The target is a universal stress protein from a Gammaproteobacteria bacterium.

Target sequence: MPYQKVLIAVDSSEHSMRVAEHGVNLSSQLGASIAVVYVIDTAKVNNEGKSGRLPQEQIAKLKIEADKIIDSIAKQINVNEFERFLPEGKPSKGIVSIASDWEADLIIMGTRGKTGIKRLLLGSTAENTIRLSNTPILIVPSKS

Starting binder sequence: MRIVASLEELKRLMANGDPDGQPDPPPVPAAPPSSPEARRRRERRVRIAAEVYEIAAALGIRAYVSVGVPDD

The predicted pose of the binder on its target:
Amino acid sequence: MPYQKVLIAVDSSEHSMRVAEHGVNLSSQLGASIAVVYVIDTAKVNNEGKSGRLPQEQIAKLKIEADKIIDSIAKQINVNEFERFLPEGKPSKGIVSIASDWEADLIIMGTRGKTGIKRLLLGSTAENTIRLSNTPILIVPSKS
Amino acid sequence: MRIVASLEELKRLMANGDPDGQPDPPPVPAAPPSSPEARRRRERRVRIAAEVYEIAAALGIRAYVSVGVPDD
Repeated sequence: MPYQKVLIAVDSSEHSMRVAEHGVNLSSQLGASIAVVYVIDTAKVNNEGKSGRLPQEQIAKLKIEADKIIDSIAKQINVNEFERFLPEGKPSKGIVSIASDWEADLIIMGTRGKTGIKRLLLGSTAENTIRLSNTPILIVPSKS
Repeated sequence: MRIVASLEELKRLMANGDPDGQPDPPPVPAAPPSSPEARRRRERRVRIAAEVYEIAAALGIRAYVSVGVPDD
């Protein structure tokens, strides 16, 4: 079978660890390369323009935080070799753009879970990514 | 585990549950392609989705697989 590339989408949510664990396990069985994408959501930055901080400074802080999250996930699941991408913009568009540019064969991402008694719902990132993506997506629910 | 071809199918499955032991959904039909190249890309993505489904199931991963939207 041809070489495969698996893109794992993570964010600051607690579910990202489980998504990454499944992504690594699946990629190992495929013999695939792994990359991680964490999108820096610029909507947050635009709202803080009145605080006196420069947008570049706020983005740099968010990237540092994202790197810490990715490092924590990689350490916990014992993964040493992977590419990481920290695009800026709307999360669903960032995921799809990186998948296209990196030529991912598969995207792995979670859904946004809900507390309480309601059934699982897709978050806006997952919904929009599914709507936009030409690349197959493995969608990992927060709970079974 | 399920393979879906559309967001609407995924939403329906998630709202209604996905009971263990239920037969797999029917194979995702090829989208109407606009060109031979789009057809080949779509067919490749369908094969990847099927392979991913089989491996995820073997690993005990509870998940859904979206084939993706057509390029055109």

All structures and binding outcomes described here are computed predictions, and none has been measured.

## Round 1: Gly68→Ala

The binder's Gly68 lies in a loop and grazes target residues Ser133 to Pro136. The Gly68→Ala variant is predicted to bind far worse and is dropped, leaving the starting sequence as the working design. The model can no longer place the binder reliably. Since only a methyl group is added, this loop, as it stands, probably depends on glycine's small size or backbone freedom.

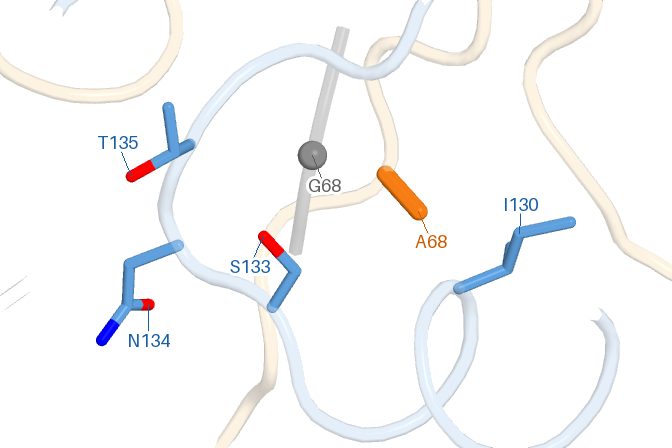
Gly68→Ala beside target Ser133, Asn134 and Thr135, with the old side chain gray, the new one orange and target residues blue. Throughout, dashed lines are the polar contacts of just the one model drawn; some don't hold up in repeat predictions, and the text doesn't count them.

## Round 2: Glu51→Arg/Ser66→Val

Glu51, in the binder's second helix, hydrogen-bonds to target Gln4 and rests against Leu30. The binder's Ser66, in a strand, pairs backbone to backbone with target Ile137. Predicted affinity after these mutations stands above that of the working design, and both are carried forward.

Arg51 keeps the Leu30 contact without the bond to Gln4, and Val66 preserves the backbone pairing. Valine favors strands and may suit the nonpolar surface around target Ile137, but neither mutation is tested alone.

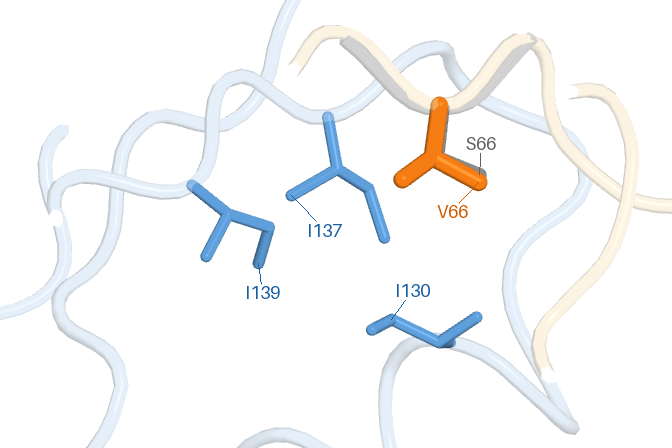
Ser66→Val with target Ile130, Ile137 and Ile139.

## Round 3: Leu7→Lys/Val67→Tyr/Gly68→Asp

Leu7, in the binder's first helix, lies against target Glu127, Ile130 and Arg131, while binder Val67 and Gly68 skim the target loop around Asn134. Following these mutations, modelled binding is sharply reduced, and the working design stays.

Lys7 loses the Glu127 contact and brings a positive charge toward target Arg131. Tyr67 reaches target Pro136, but Asp68 finds no lasting partner, and binder Val69 loses its backbone hydrogen bonds to target Ser133 and Asn134. Either charge repulsion or the disturbed loop could be responsible.

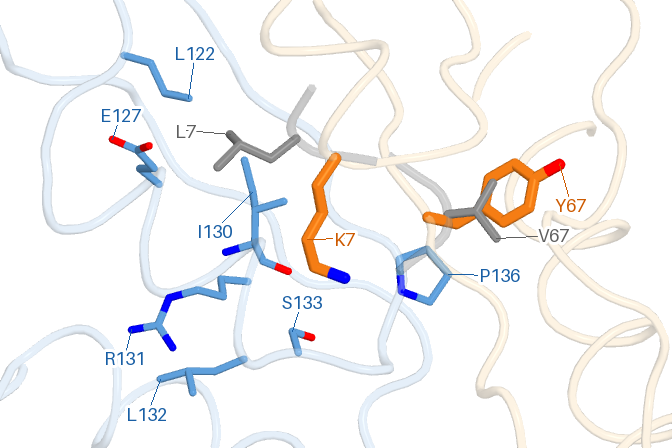
Leu7→Lys and Val67→Tyr with target Glu127, Ile130, Arg131 and Pro136.

## Round 4: Asp24→Glu/Gly68→Arg

Both positions lie in binder loops: Asp24 has no stable contact, and Gly68 brushes target Ser133 to Thr135. The pair is expected to make the binder far looser than the working design and is discarded.

Glu24 remains unengaged. Arg68 hydrogen-bonds to the target backbone at Ile130, Arg131 and Ser133, but binder Val69 loses its hold on Ser133 and Asn134. Arginine is a good donor to backbone carbonyls, yet here its bonds apparently fail to repay the disruption next door.

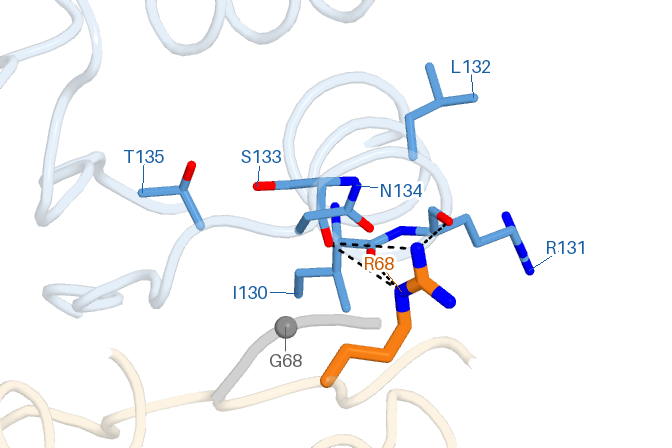
Gly68→Arg with target Ile130 through Thr135.

## Round 5: Glu54→Arg/Gly68→Arg

The same replacement of the lightly touching Gly68 now accompanies a charge reversal at binder Glu54, a second-helix residue with no regular target partner. Per the model, binding moves steeply downward, and neither mutation is kept.

Arg54 stays out of contact. Arg68 bonds to the same stretch of target backbone and also to Asn134, while binder Val69 again lets go. The shared mutation is the likelier cause.

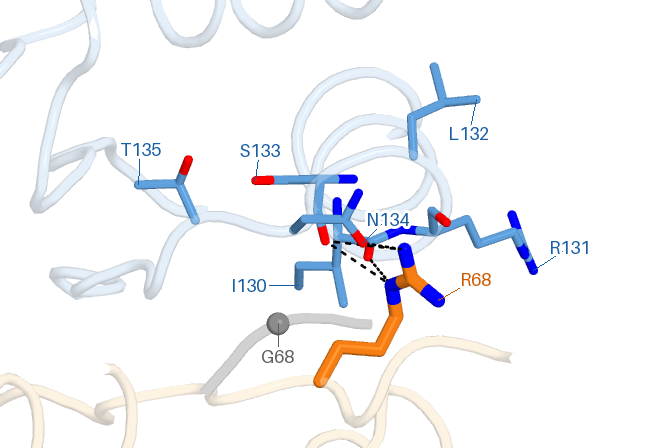
Gly68→Arg near target Ile130, Arg131, Ser133 and Asn134.

## Round 6: Leu10→Ile/Arg44→Gln/Asp71→Met

The binder's Leu10, in the first helix, touches target Leu122. Its Arg44, in the second, forms a salt bridge with target Asp105, and its tail residue Asp71 meets target Asn134. This variant is rejected, with far worse predicted binding.

No dependable bound arrangement emerges. Neutral glutamine cannot form a salt bridge, and β-branched isoleucine suits a helix less well than leucine, but the individual costs cannot be separated.

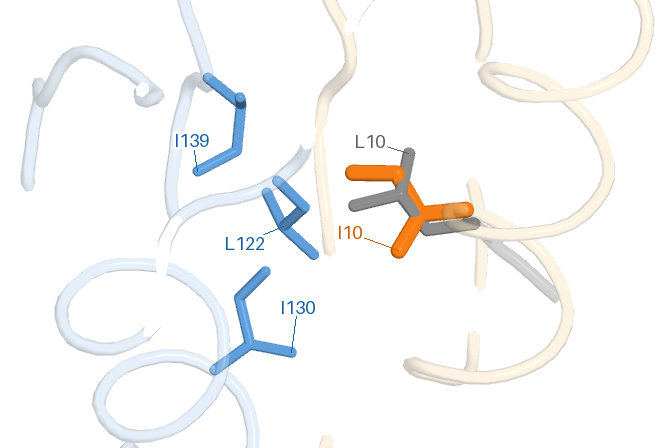
Leu10→Ile with target Leu122, Ile130 and Ile139.

## Round 7: Ile48→Thr/Ile55→Ser/Tyr64→Trp

On the binder's second helix, Ile48 touches target Asp105, and Ile55 covers target Leu26, Gln29 and Leu30. The binder's strand residue Tyr64 pairs with the backbone of target Ile139 and leans on Pro141. Computed affinity after the mutations falls below that of the working design, which is retained.

Trp64 adds packing against Ile139, and Thr48 against target Pro136. However, Ser55 no longer reaches Leu26, binder Val52 also parts from it, and the salt bridge from binder Arg44 disappears. Smaller, polar side chains probably serve this largely hydrophobic helix face poorly.

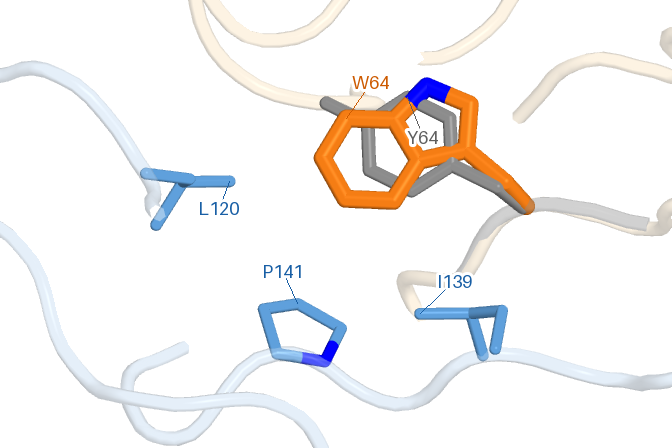
Tyr64→Trp with target Leu120, Ile139 and Pro141.

## Round 8: Gly68→Arg

The binder's Gly68, at the edge of target Ser133 to Thr135, now changes alone. Following Gly68→Arg, predicted binding is greatly reduced, so glycine stays.

Arg68 bonds to target Asn134 and the Ser133 backbone, while binder Val69 loses those same partners. Arginine alone is thus enough to explain rounds 4 and 5, probably because it unsettles the loop in its present sequence.

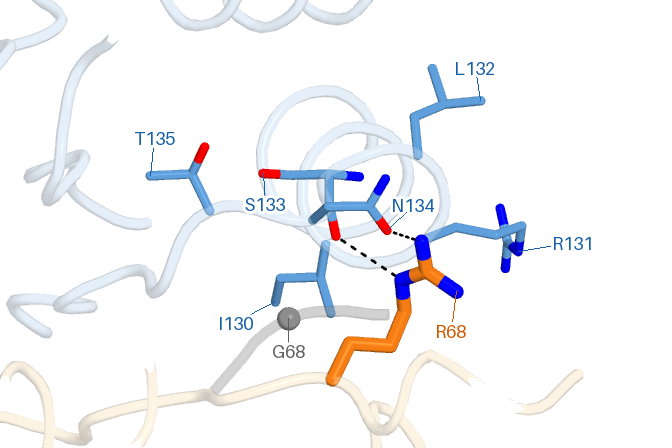
Gly68→Arg alongside target Ser133, Asn134 and their neighbors.

## Round 9: Ala63→Gly

The binder's Ala63, in a loop leading into the strand, rests on target Leu138. Ala63→Gly is predicted to leave the binder neither appreciably tighter nor looser, and it is not adopted.

Gly63 only grazes target Ile139 and Pro141, while binder Met1 now contacts Leu138, which may compensate for the missing methyl group.

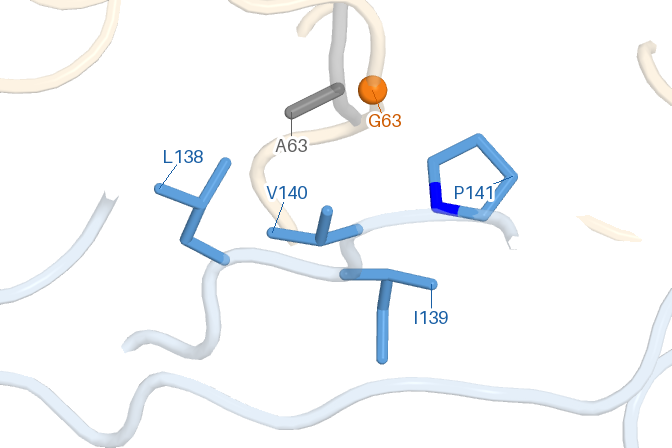
Ala63→Gly with target Leu138 through Pro141.

## Round 10: Glu8→Lys/Arg44→Gln/Val67→Arg

The binder's Glu8, in the first helix, lightly touches target Arg131. Its Arg44 pairs with target Asp105, and its Val67 skims target Asn134 to Pro136. Per the model, binding moves far downward, and the set is abandoned.

The binder has no trustworthy placement. Losing the salt bridge, as in round 6, is one plausible cause, and adding positive charge near target Arg131 is another.

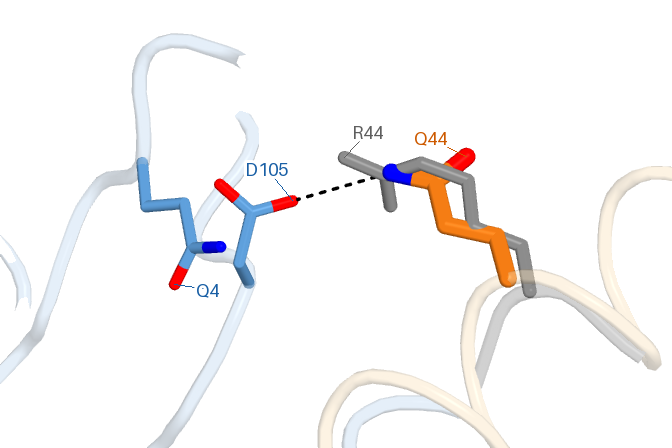
Arg44→Gln with target Gln4 and Asp105.

## Round 11: Met14→Ile/Arg45→Leu/Ile48→Val

Met14, in the binder's first helix, nestles against target Thr111, Leu121 and Leu122. In the second helix, Arg45 bonds to the backbone of target Asn134 and lies against Pro136, while Ile48 touches target Asp105. The variant is computed to bind far worse and is dropped.

The complex is too uncertain to show new contacts. Leucine cannot supply arginine's side-chain hydrogen bond, and the other mutations shorten the reach of packing residues, so several losses may add up.

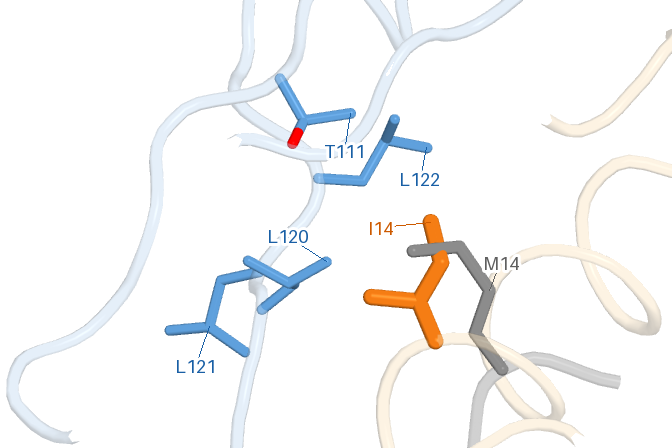
Met14→Ile with target Thr111, Leu121 and Leu122.

## Round 12: Ala56→Gly

Ala56, in the binder's second helix, makes only glancing contact with target Leu26. Predicted affinity after Ala56→Gly stands above that of the working design, and the mutation is carried forward.

Gly56 touches Leu26 just as lightly, but contacts appear elsewhere: binder Met1, Ala63 and Val66 meet target Leu138, Val140 and Ile130, respectively. Glycine usually destabilizes helices, and the local contacts do not explain the gain. Removing the methyl group may let the binder settle differently.

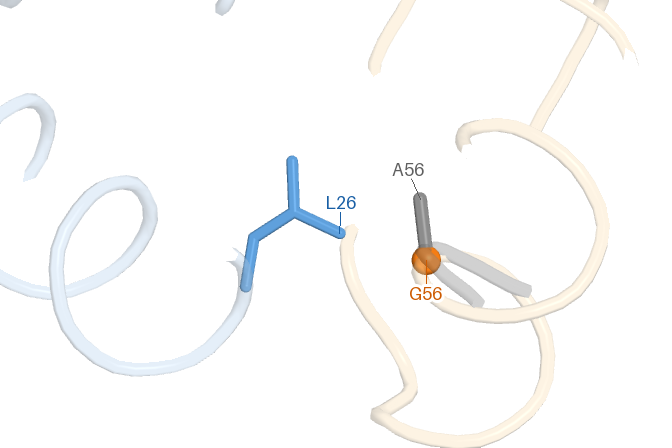
Ala56→Gly with target Leu26.

## Round 13: Leu7→Gln/Leu10→Pro

In the binder's first helix, Leu7 covers target Glu127, Ile130 and Arg131, and Leu10 meets target Leu122. Following the mutations, modelled binding is severely reduced, and both leucines are retained.

The model finds no convincing way to dock the variant. Proline lacks the amide hydrogen a helix needs, and glutamine makes a nonpolar contact polar, so both fold and packing may suffer.

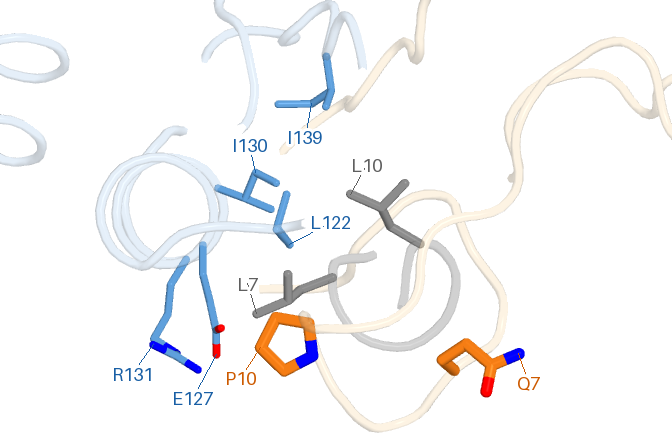
Leu7→Gln/Leu10→Pro laid onto the earlier design's pose, with target Leu122, Glu127, Ile130 and Arg131.

## Round 14: Met14→Leu/Val69→Gln

The binder's Met14 now touches target Thr111 and Leu121, and its loop residue Val69 holds target Ser133 and Asn134 through backbone hydrogen bonds. The pair is expected to leave binding about as tight as before, and the working design is unchanged.

Leu14 lies against target Leu121 and Leu122, preserving a hydrophobic contact. Gln69 keeps the backbone bonds and also bonds to the backbone of target Ile130. Both replacements seem to conserve what matters, although opposing effects could cancel.

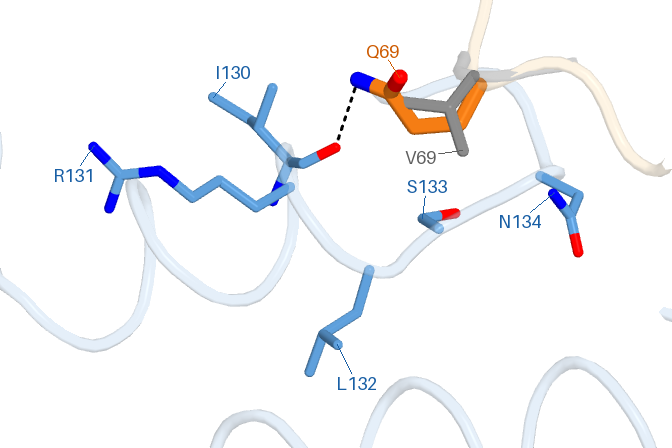
Val69→Gln with target Ile130, Ser133 and Asn134.

## Round 15: Gly68→Arg

In the working design, which now carries Gly56, Gly68 still brushes target Ser133 to Thr135. Per the model, binding after Gly68→Arg moves downward, and the mutation is set aside.

Arg68 bonds to the backbone of target Ile130 and Ser133, while binder Val69 loses Ser133 and Asn134. The exchange still appears unfavorable in this loop.

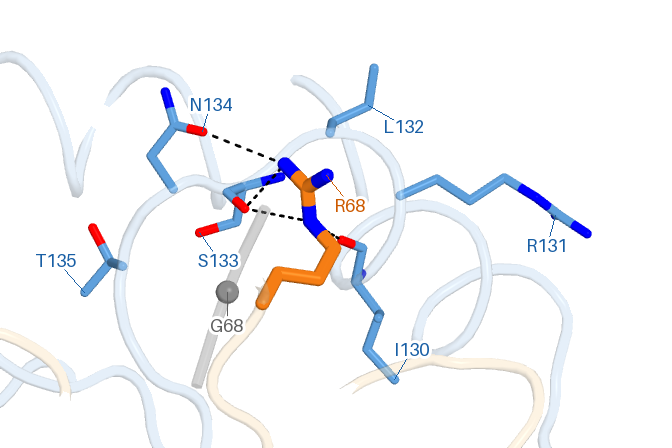
Gly68→Arg with target Ile130, Ser133 and Asn134.

## Round 16: Ala31→His/Gly68→Arg/Pro70→Asp

All three positions lie in binder loops. Ala31 has no lasting target contact, Gly68 grazes target Ser133 to Thr135, and the backbone of Pro70 hydrogen-bonds to target Asn134. The variant is predicted to bind better and becomes the working design.

Arg68 bonds to the backbone of target Ile130, Arg131 and Ser133, while His31 and Asp70 have no steady partners. Binder Val69 again loses its hydrogen bonds, as does binder Arg45, so the contacts alone do not explain the gain. Replacing the rigid proline may help the loop accommodate arginine, but no variant isolates this effect.

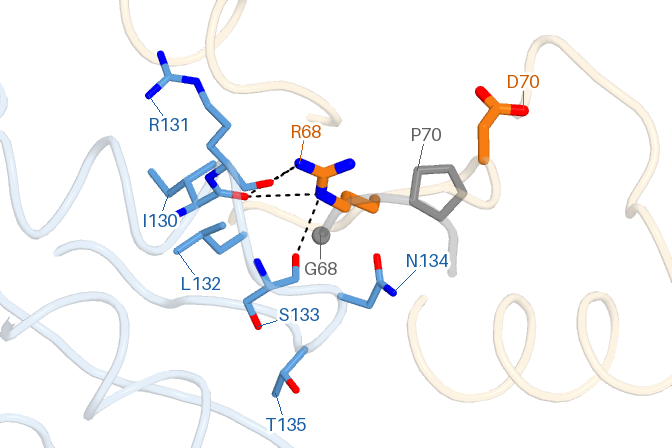
Gly68→Arg and Pro70→Asp with target Ile130 through Thr135.

## The resulting design

The best design carries Ala31→His/Glu51→Arg/Ala56→Gly/Ser66→Val/Gly68→Arg/Pro70→Asp. It is predicted to bind far better than the starting binder, with a confidently modelled interface.

Final binder sequence: MRIVASLEELKRLMANGDPDGQPDPPPVPAHPPSSPEARRRRERRVRIAARVYEIGAALGIRAYVVVRVDDD

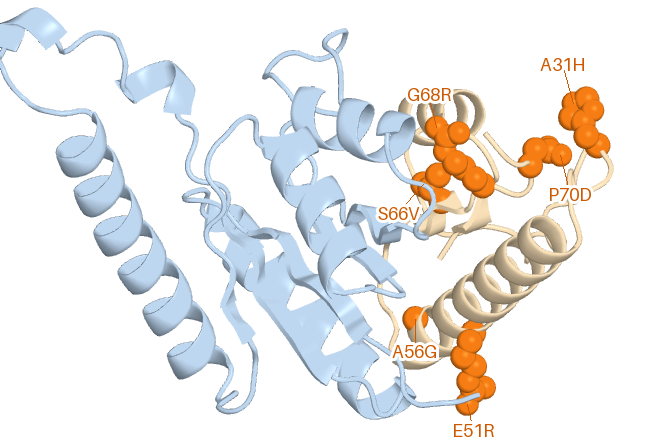
The whole final complex, with the target pale blue, the binder pale orange and side chains that differ from the start as orange spheres.

## What this target wants from a binder

The predictions favor hydrophobic faces on both binder helices. Leu7, Leu10 and methionine or leucine at position 14 cover the target around Leu121, Leu122 and Ile130. Binder Val52, Ile55 and Leu59 cover target Asn25 to Leu30, with glycine preferred to alanine at binder position 56. Binder Arg44, Arg45 and Ile48 appear worth keeping opposite target Asp105 and Pro136. Variants with polar residues at binder positions 7, 48 or 55, proline at 10, or no charge at 44 or 45 all fare worse, though always in combination with other mutations.

The favored designs also pair the backbone of binder residues 64 and 66 with target Ile139 and Ile137, using strand-forming tyrosine and valine. In the following binder loop, the predictions favor glycine at 68 while Ala31 and Pro70 remain, and arginine only together with His31 and Asp70. They argue against enlarging position 68 on its own, even when the new side chain forms hydrogen bonds with the target.